The target is the Phage-Barnase-EndoU-ColicinE5/D-RelE like nuclease 3 domain-containing protein from the TACK group.

Target sequence: MKDLAIYNILTINGACRETDRGAMKVRFSKRVLNHIVKRHPEVEAHVHKIAETVEYPEVIIRGTRGELKALKFYPALPIGPKYLVVVYREIHEEKVIITAYFTSNLAKIRGEIIWIK

Starting minibinder: MRRRRVSAAQRRRELRELQRIFRREWRELQRSPRAARADRNGQLKFAFKVMRLARGEGPDVYRREKLEELIEEAERLGYPETAAALRRLAAQ

All structures and effects on binding described here are computed by structure prediction, not measured in a laboratory.

## Variant 1: position 55

Arg55Ala sharply decreases predicted affinity. Arg55, on binder helix 2, forms a salt bridge with target Glu58 and lies against target Lys117. With alanine, no reliable binding mode emerges, suggesting that the salt bridge and packing outweigh any repulsion from the lysine. The starting design remains the template, the best design so far.

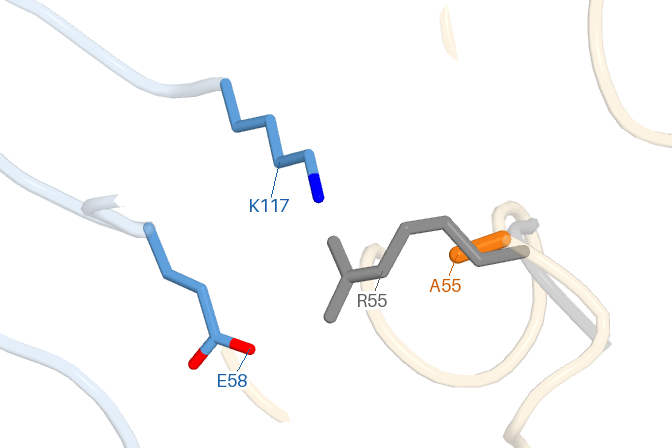
Arg55Ala overlaid on the template's pose, with the old side chain gray, the new one orange, and target Glu58 and Lys117 blue. Throughout, dashed lines are the polar contacts of just the one model drawn; a bond that most other predictions lack is treated as absent in the text.

## Variant 2: positions 19 and 70

With Gln19Arg/Leu70Met, predicted affinity increases, and this variant becomes the template. On binder helix 1, Arg19 keeps glutamine's hydrogen bond to the backbone of target Lys117, while binder Arg23 gains one to the backbone of target Ile116. Position 70, on helix 3, makes no consistent target contact with either side chain. Arginine is the likelier contributor, but neither mutation is tested alone.

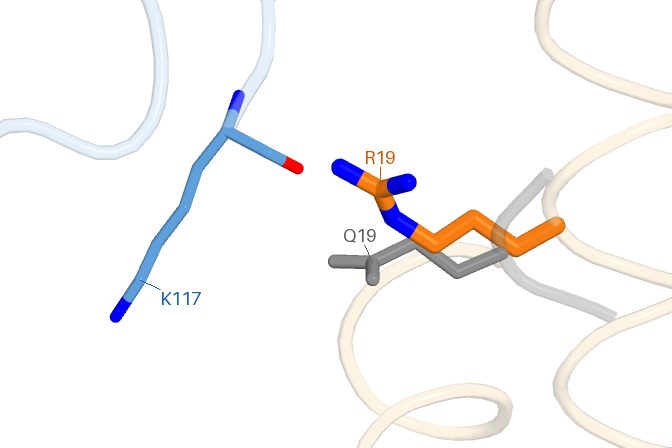
Gln19Arg beside target Lys117.

## Variant 3: positions 41 and 48

Asn41Asp/Phe48Leu brings a large decrease in predicted affinity. Binder Phe48 covers a mostly hydrophobic target patch including Val59, Leu71, Phe73, Tyr83 and Leu106, whereas leucine only grazes Leu106. Binder Asn41 touches target Leu106 and Ala107 and hydrogen-bonds to the Leu106 backbone; aspartate keeps none of this. The binder also shifts position, and either loss could be responsible.

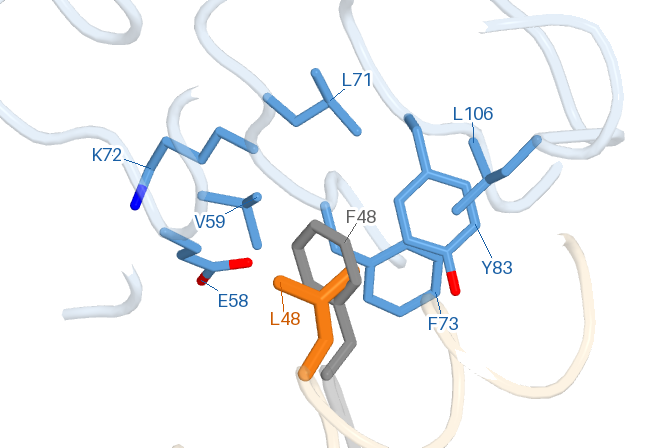
Phe48Leu among target Val59, Leu71, Phe73, Tyr83 and Leu106.

## Variant 4: positions 11 and 51

Arg11Gln/Met51Trp increases predicted affinity, and both mutations enter the template. Binder position 11 has no stable target contact before or after. Binder Met51 rests on target Ile116, whereas tryptophan lies against target Glu58 and Lys117.

Helix 1 also gains packing on target Ile114 and Ile116. This may offset the loss of hydrogen bonds from binder Arg23 and Asn41, and of the contact between binder Lys45 and target Tyr83.

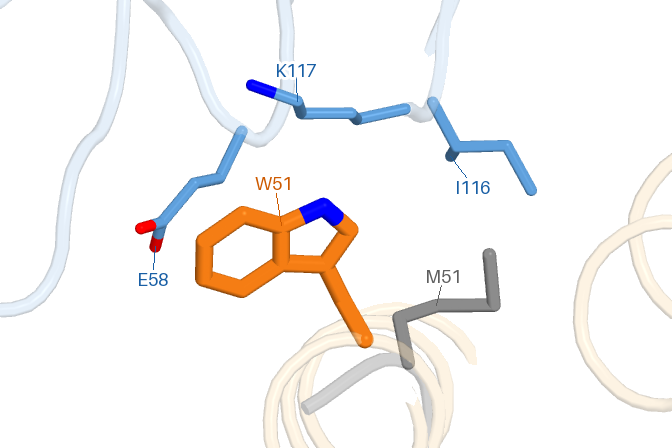
Met51Trp with target Glu58, Ile116 and Lys117.

## Variant 5: positions 40 and 42

Predicted affinity decreases with Arg40Ser/Gly42Ala. Binder Arg40 hydrogen-bonds to the backbone of target loop residues Ile109 and Gly111 and leans on target Ile113. Serine only brushes target Gly111 and Glu112, and binder position 42 stays out of contact. The shorter reach at 40 plausibly explains the decrease, though the alanine may contribute.

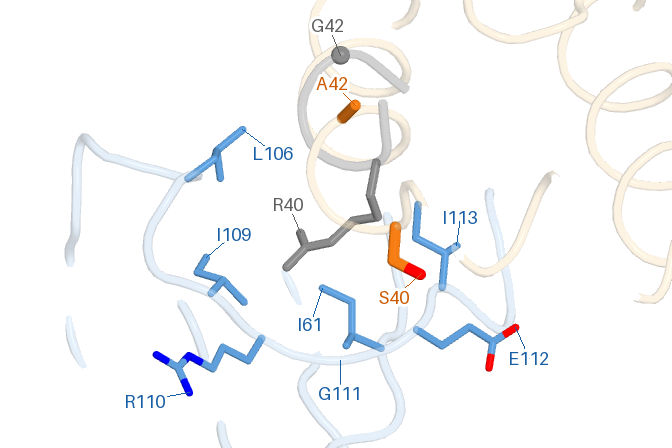
Arg40Ser/Gly42Ala with target Ile109, Gly111, Glu112 and Ile113.

## Variant 6: positions 40 and 45

Arg40Lys/Lys45Thr leaves predicted affinity essentially unchanged, so the template is kept. Binder Lys40 gives up arginine's hydrogen bonds and settles against target Glu112. At binder position 45, both side chains merely skim target Leu106. Those hydrogen bonds thus appear replaceable, perhaps because a long, positive side chain near the glutamate compensates.

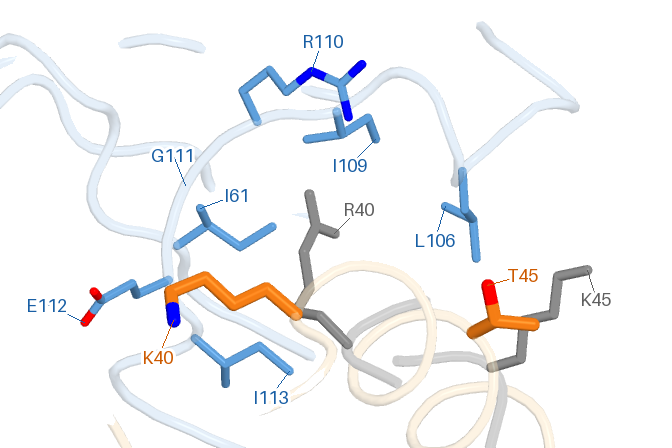
Arg40Lys/Lys45Thr with target Leu106, Ile109, Gly111 and Glu112.

## Variant 7: position 41

Asn41Tyr alone decreases predicted affinity steeply. The binder's small asparagine sits against target Ala107, and with tyrosine the complex cannot be modelled with confidence. There is probably too little room for a ring this close to the target helix.

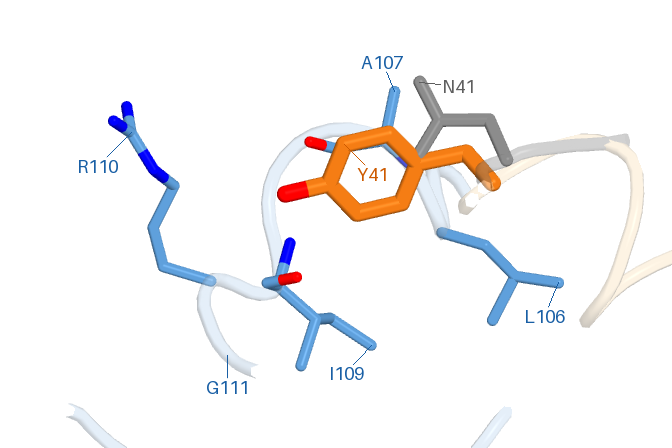
Asn41Tyr overlaid on the template's pose, near target Leu106, Ala107 and Ile109.

## Variant 8: positions 44 and 48

For Leu44Val/Phe48Met, the decrease in predicted affinity is large. Binder Leu44 nestles among target Val59, Ile61, Leu71, Leu106 and Ile113, and binder Phe48, one helical turn away, covers the adjoining surface. Both replacements are hydrophobic, yet the binder finds no dependable placement, which suggests that shape matters here too.

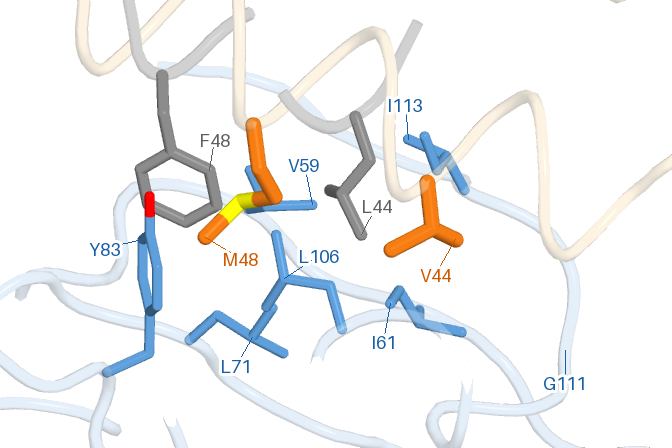
Leu44Val/Phe48Met with target Val59, Ile61, Leu71, Tyr83, Leu106 and Ile113.

## Variant 9: positions 40 and 51

Arg40Met/Trp51Asp greatly decreases predicted affinity and leaves the binding mode uncertain. Methionine has neither arginine's charge nor its hydrogen-bond donors for the target loop. Aspartate removes a broad packing surface and would put a negative charge beside target Glu58. Both changes look unfavorable, but their effects cannot be separated.

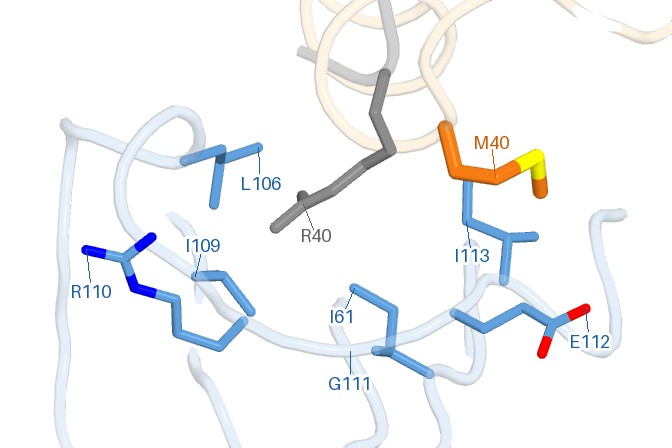
Arg40Met near target Ile109, Gly111, Glu112 and Ile113.

## Variant 10: position 44

Leu44Val by itself produces a large decrease in predicted affinity. Again no convincing complex forms, so this mutation would suffice to explain variant 8. Valine is shorter than leucine and less suited to a helix, and it probably cannot fill the space between target Val59, Ile61, Leu71 and Leu106.

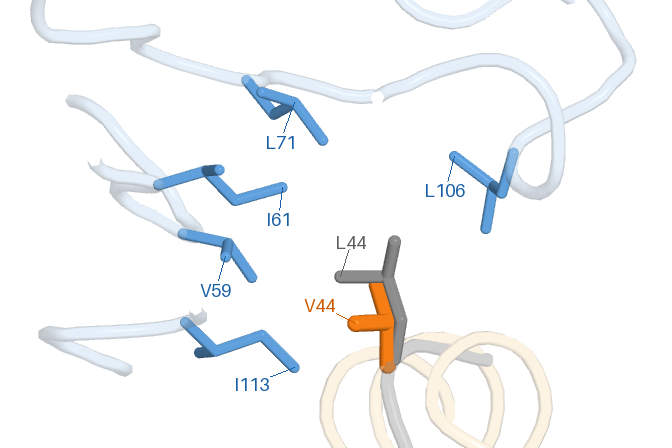
Leu44Val overlaid on the template's pose, among target Val59, Ile61, Leu71, Leu106 and Ile113.

## Variant 11: position 48

With Phe48Trp, predicted affinity decreases sharply. Phenylalanine's contacts run from target Glu58 and Val59 to Phe73 and Tyr83, while tryptophan yields no trustworthy pose. Aromatic character is evidently not enough, and the larger ring system may not fit.

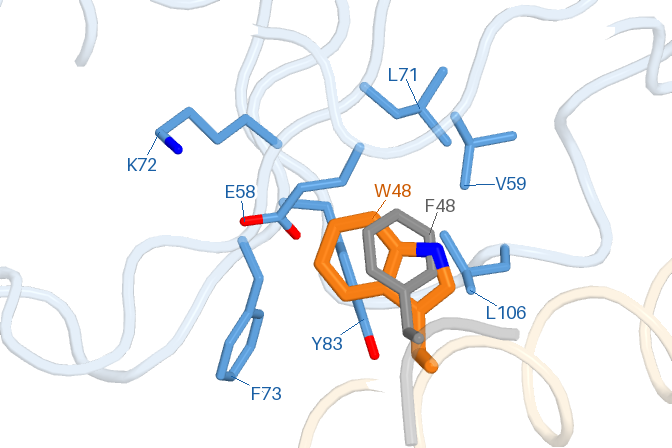
Phe48Trp with target Glu58, Val59, Leu71, Phe73 and Tyr83.

## Variant 12: position 51

Trp51Leu increases predicted affinity and is carried into the template. Leucine keeps tryptophan's contacts with target Glu58 and Lys117 and recovers the one methionine made with target Ile116, although binder Arg23 loses its own packing there. A compact aliphatic side chain seems to fit better between these target residues.

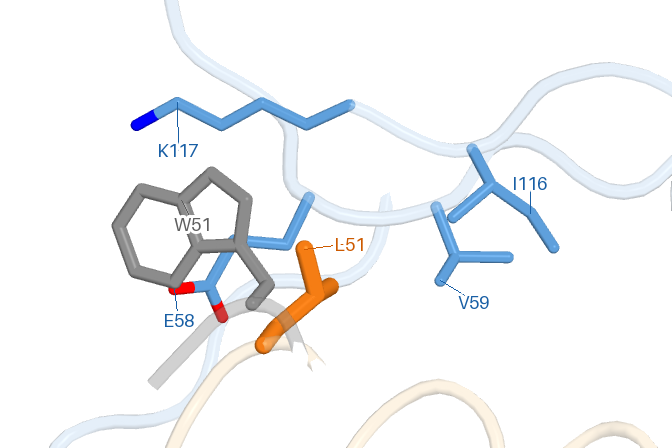
Trp51Leu with target Glu58, Val59, Ile116 and Lys117.

## Variant 13: positions 19 and 51

Predicted affinity decreases with Arg19His/Leu51Tyr. Histidine loses the hydrogen bond to the backbone of target Lys117. Tyrosine touches target Val59 in place of Glu58, Ile116 and Lys117, and binder Leu44 loses contact with target Leu71. Either mutation could loosen the hold on the end of the target chain.

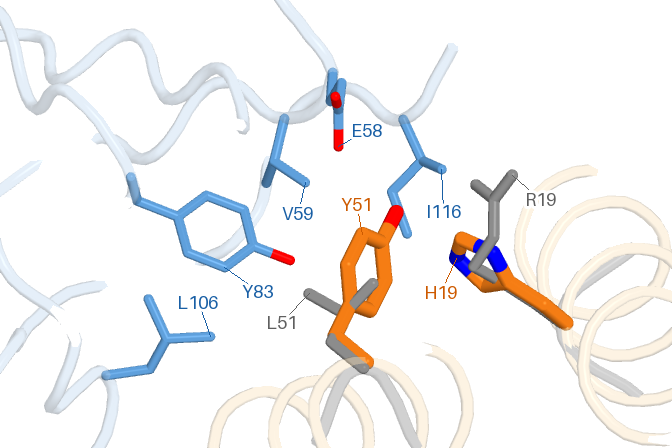
Arg19His/Leu51Tyr, with the template overlaid on the new pose, near target Glu58, Val59 and Ile116.

## Variant 14: positions 30 and 44

Gln30Tyr/Leu44Trp causes a steep decrease in predicted affinity, with no well-defined complex. Binder Gln30 has only glancing contact with target Glu112 and Ile113, whereas binder Leu44 is surrounded by hydrophobic side chains. Crowding by tryptophan is therefore the likelier cause, though it is not isolated.

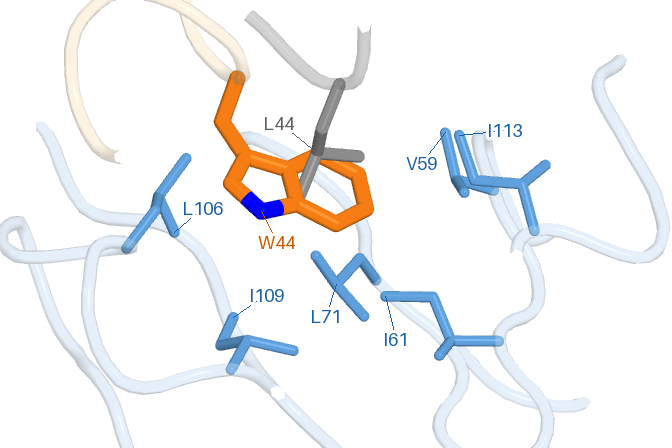
Leu44Trp among target Val59, Ile61, Leu71, Leu106 and Ile113.

## Variant 15: positions 23 and 44

Arg23Phe/Leu44Tyr also decreases predicted affinity greatly, and the binder's placement becomes unreliable. In the template, binder Arg23 lies against target Lys117, a contact phenylalanine may disturb. Tyrosine would push a ring and a polar hydroxyl into leucine's nonpolar site, an explanation consistent with the other results at 44.

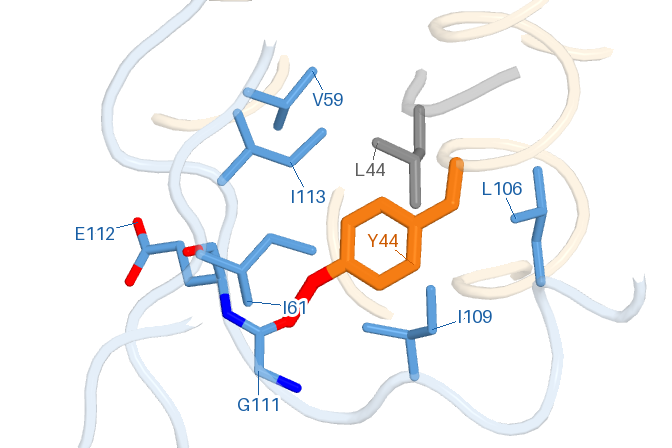
Leu44Tyr with target Val59, Ile61, Leu106, Ile109 and Ile113.

## Variant 16: positions 41 and 51

Asn41Trp/Leu51Phe gives a large decrease in predicted affinity and no credible binding mode. In this template, binder Asn41 both touches target Ala107 and hydrogen-bonds to its backbone. Given the result for Asn41Tyr, bulk at 41 could explain the outcome, leaving the effect of phenylalanine at 51 unresolved.

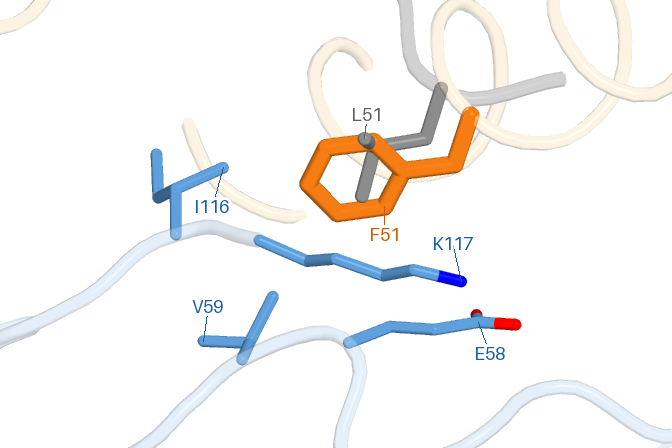
Leu51Phe beside target Glu58, Val59, Ile116 and Lys117.

## Variant 17: positions 48 and 52

Phe48Met/Arg52Leu decreases predicted affinity, and the template stands. Methionine retains most of phenylalanine's partners but misses target Phe73, which binder position 52 touches as either arginine or leucine. Binder Leu44 trades target Val59 and Leu71 for Ile109, and binder Leu51 loses target Lys117. Altered hydrophobic packing is a plausible cause, though removing the arginine may also matter.

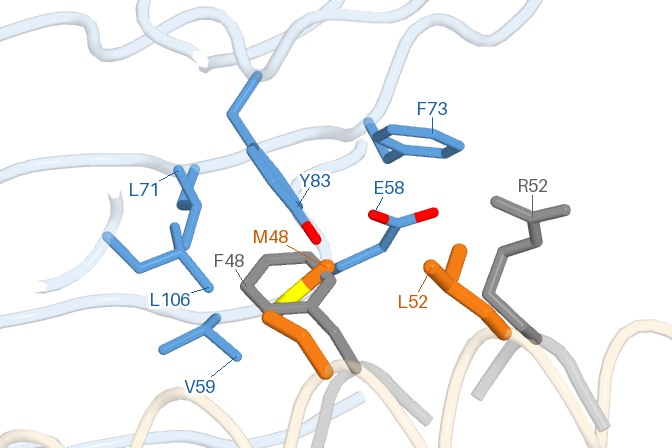
Phe48Met/Arg52Leu with target Glu58, Val59, Leu71, Phe73, Tyr83 and Leu106.

## The resulting design

The best design overall is variant 12, which carries Arg11Gln/Gln19Arg/Met51Leu/Leu70Met and shows a large increase in predicted affinity over the start.

Final sequence: MRRRRVSAAQQRRELRELRRIFRREWRELQRSPRAARADRNGQLKFAFKVLRLARGEGPDVYRREKLEEMIEEAERLGYPETAAALRRLAAQ

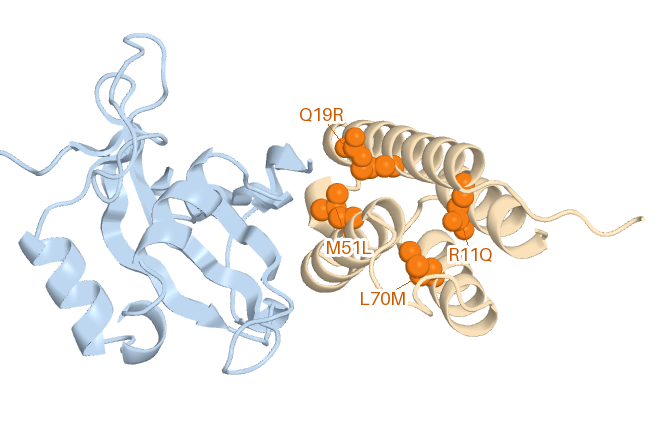
The final complex, with the target pale blue, the binder pale orange and the side chains that differ from the start as orange spheres.

## What the target wants

The predictions favor a closely fitted hydrophobic center on binder helix 2, with Leu44 and Phe48 covering the target surface around Val59, Leu71 and Leu106. Every variant altering either residue decreases predicted affinity, and Leu44Val and Phe48Trp each do so alone. At binder position 51, leucine is preferred to tryptophan and spans target Glu58, Ile116 and Lys117.

Around this center, the models favor binder Arg55 paired with target Glu58, a small asparagine at 41 against target Ala107, and a long, positive side chain at 40. On helix 1, binder Phe22 and Trp26 cover the target strand from Ile113 to Ile116, though neither is tested by mutation, and binder Arg19 bonds to the backbone of target Lys117.

The predictions argue against resizing binder residues 44 or 48, placing rings at 41, or truncating Arg55. On the weaker evidence of paired mutations, they also disfavor a short side chain at 40 and aspartate at 41 or 51.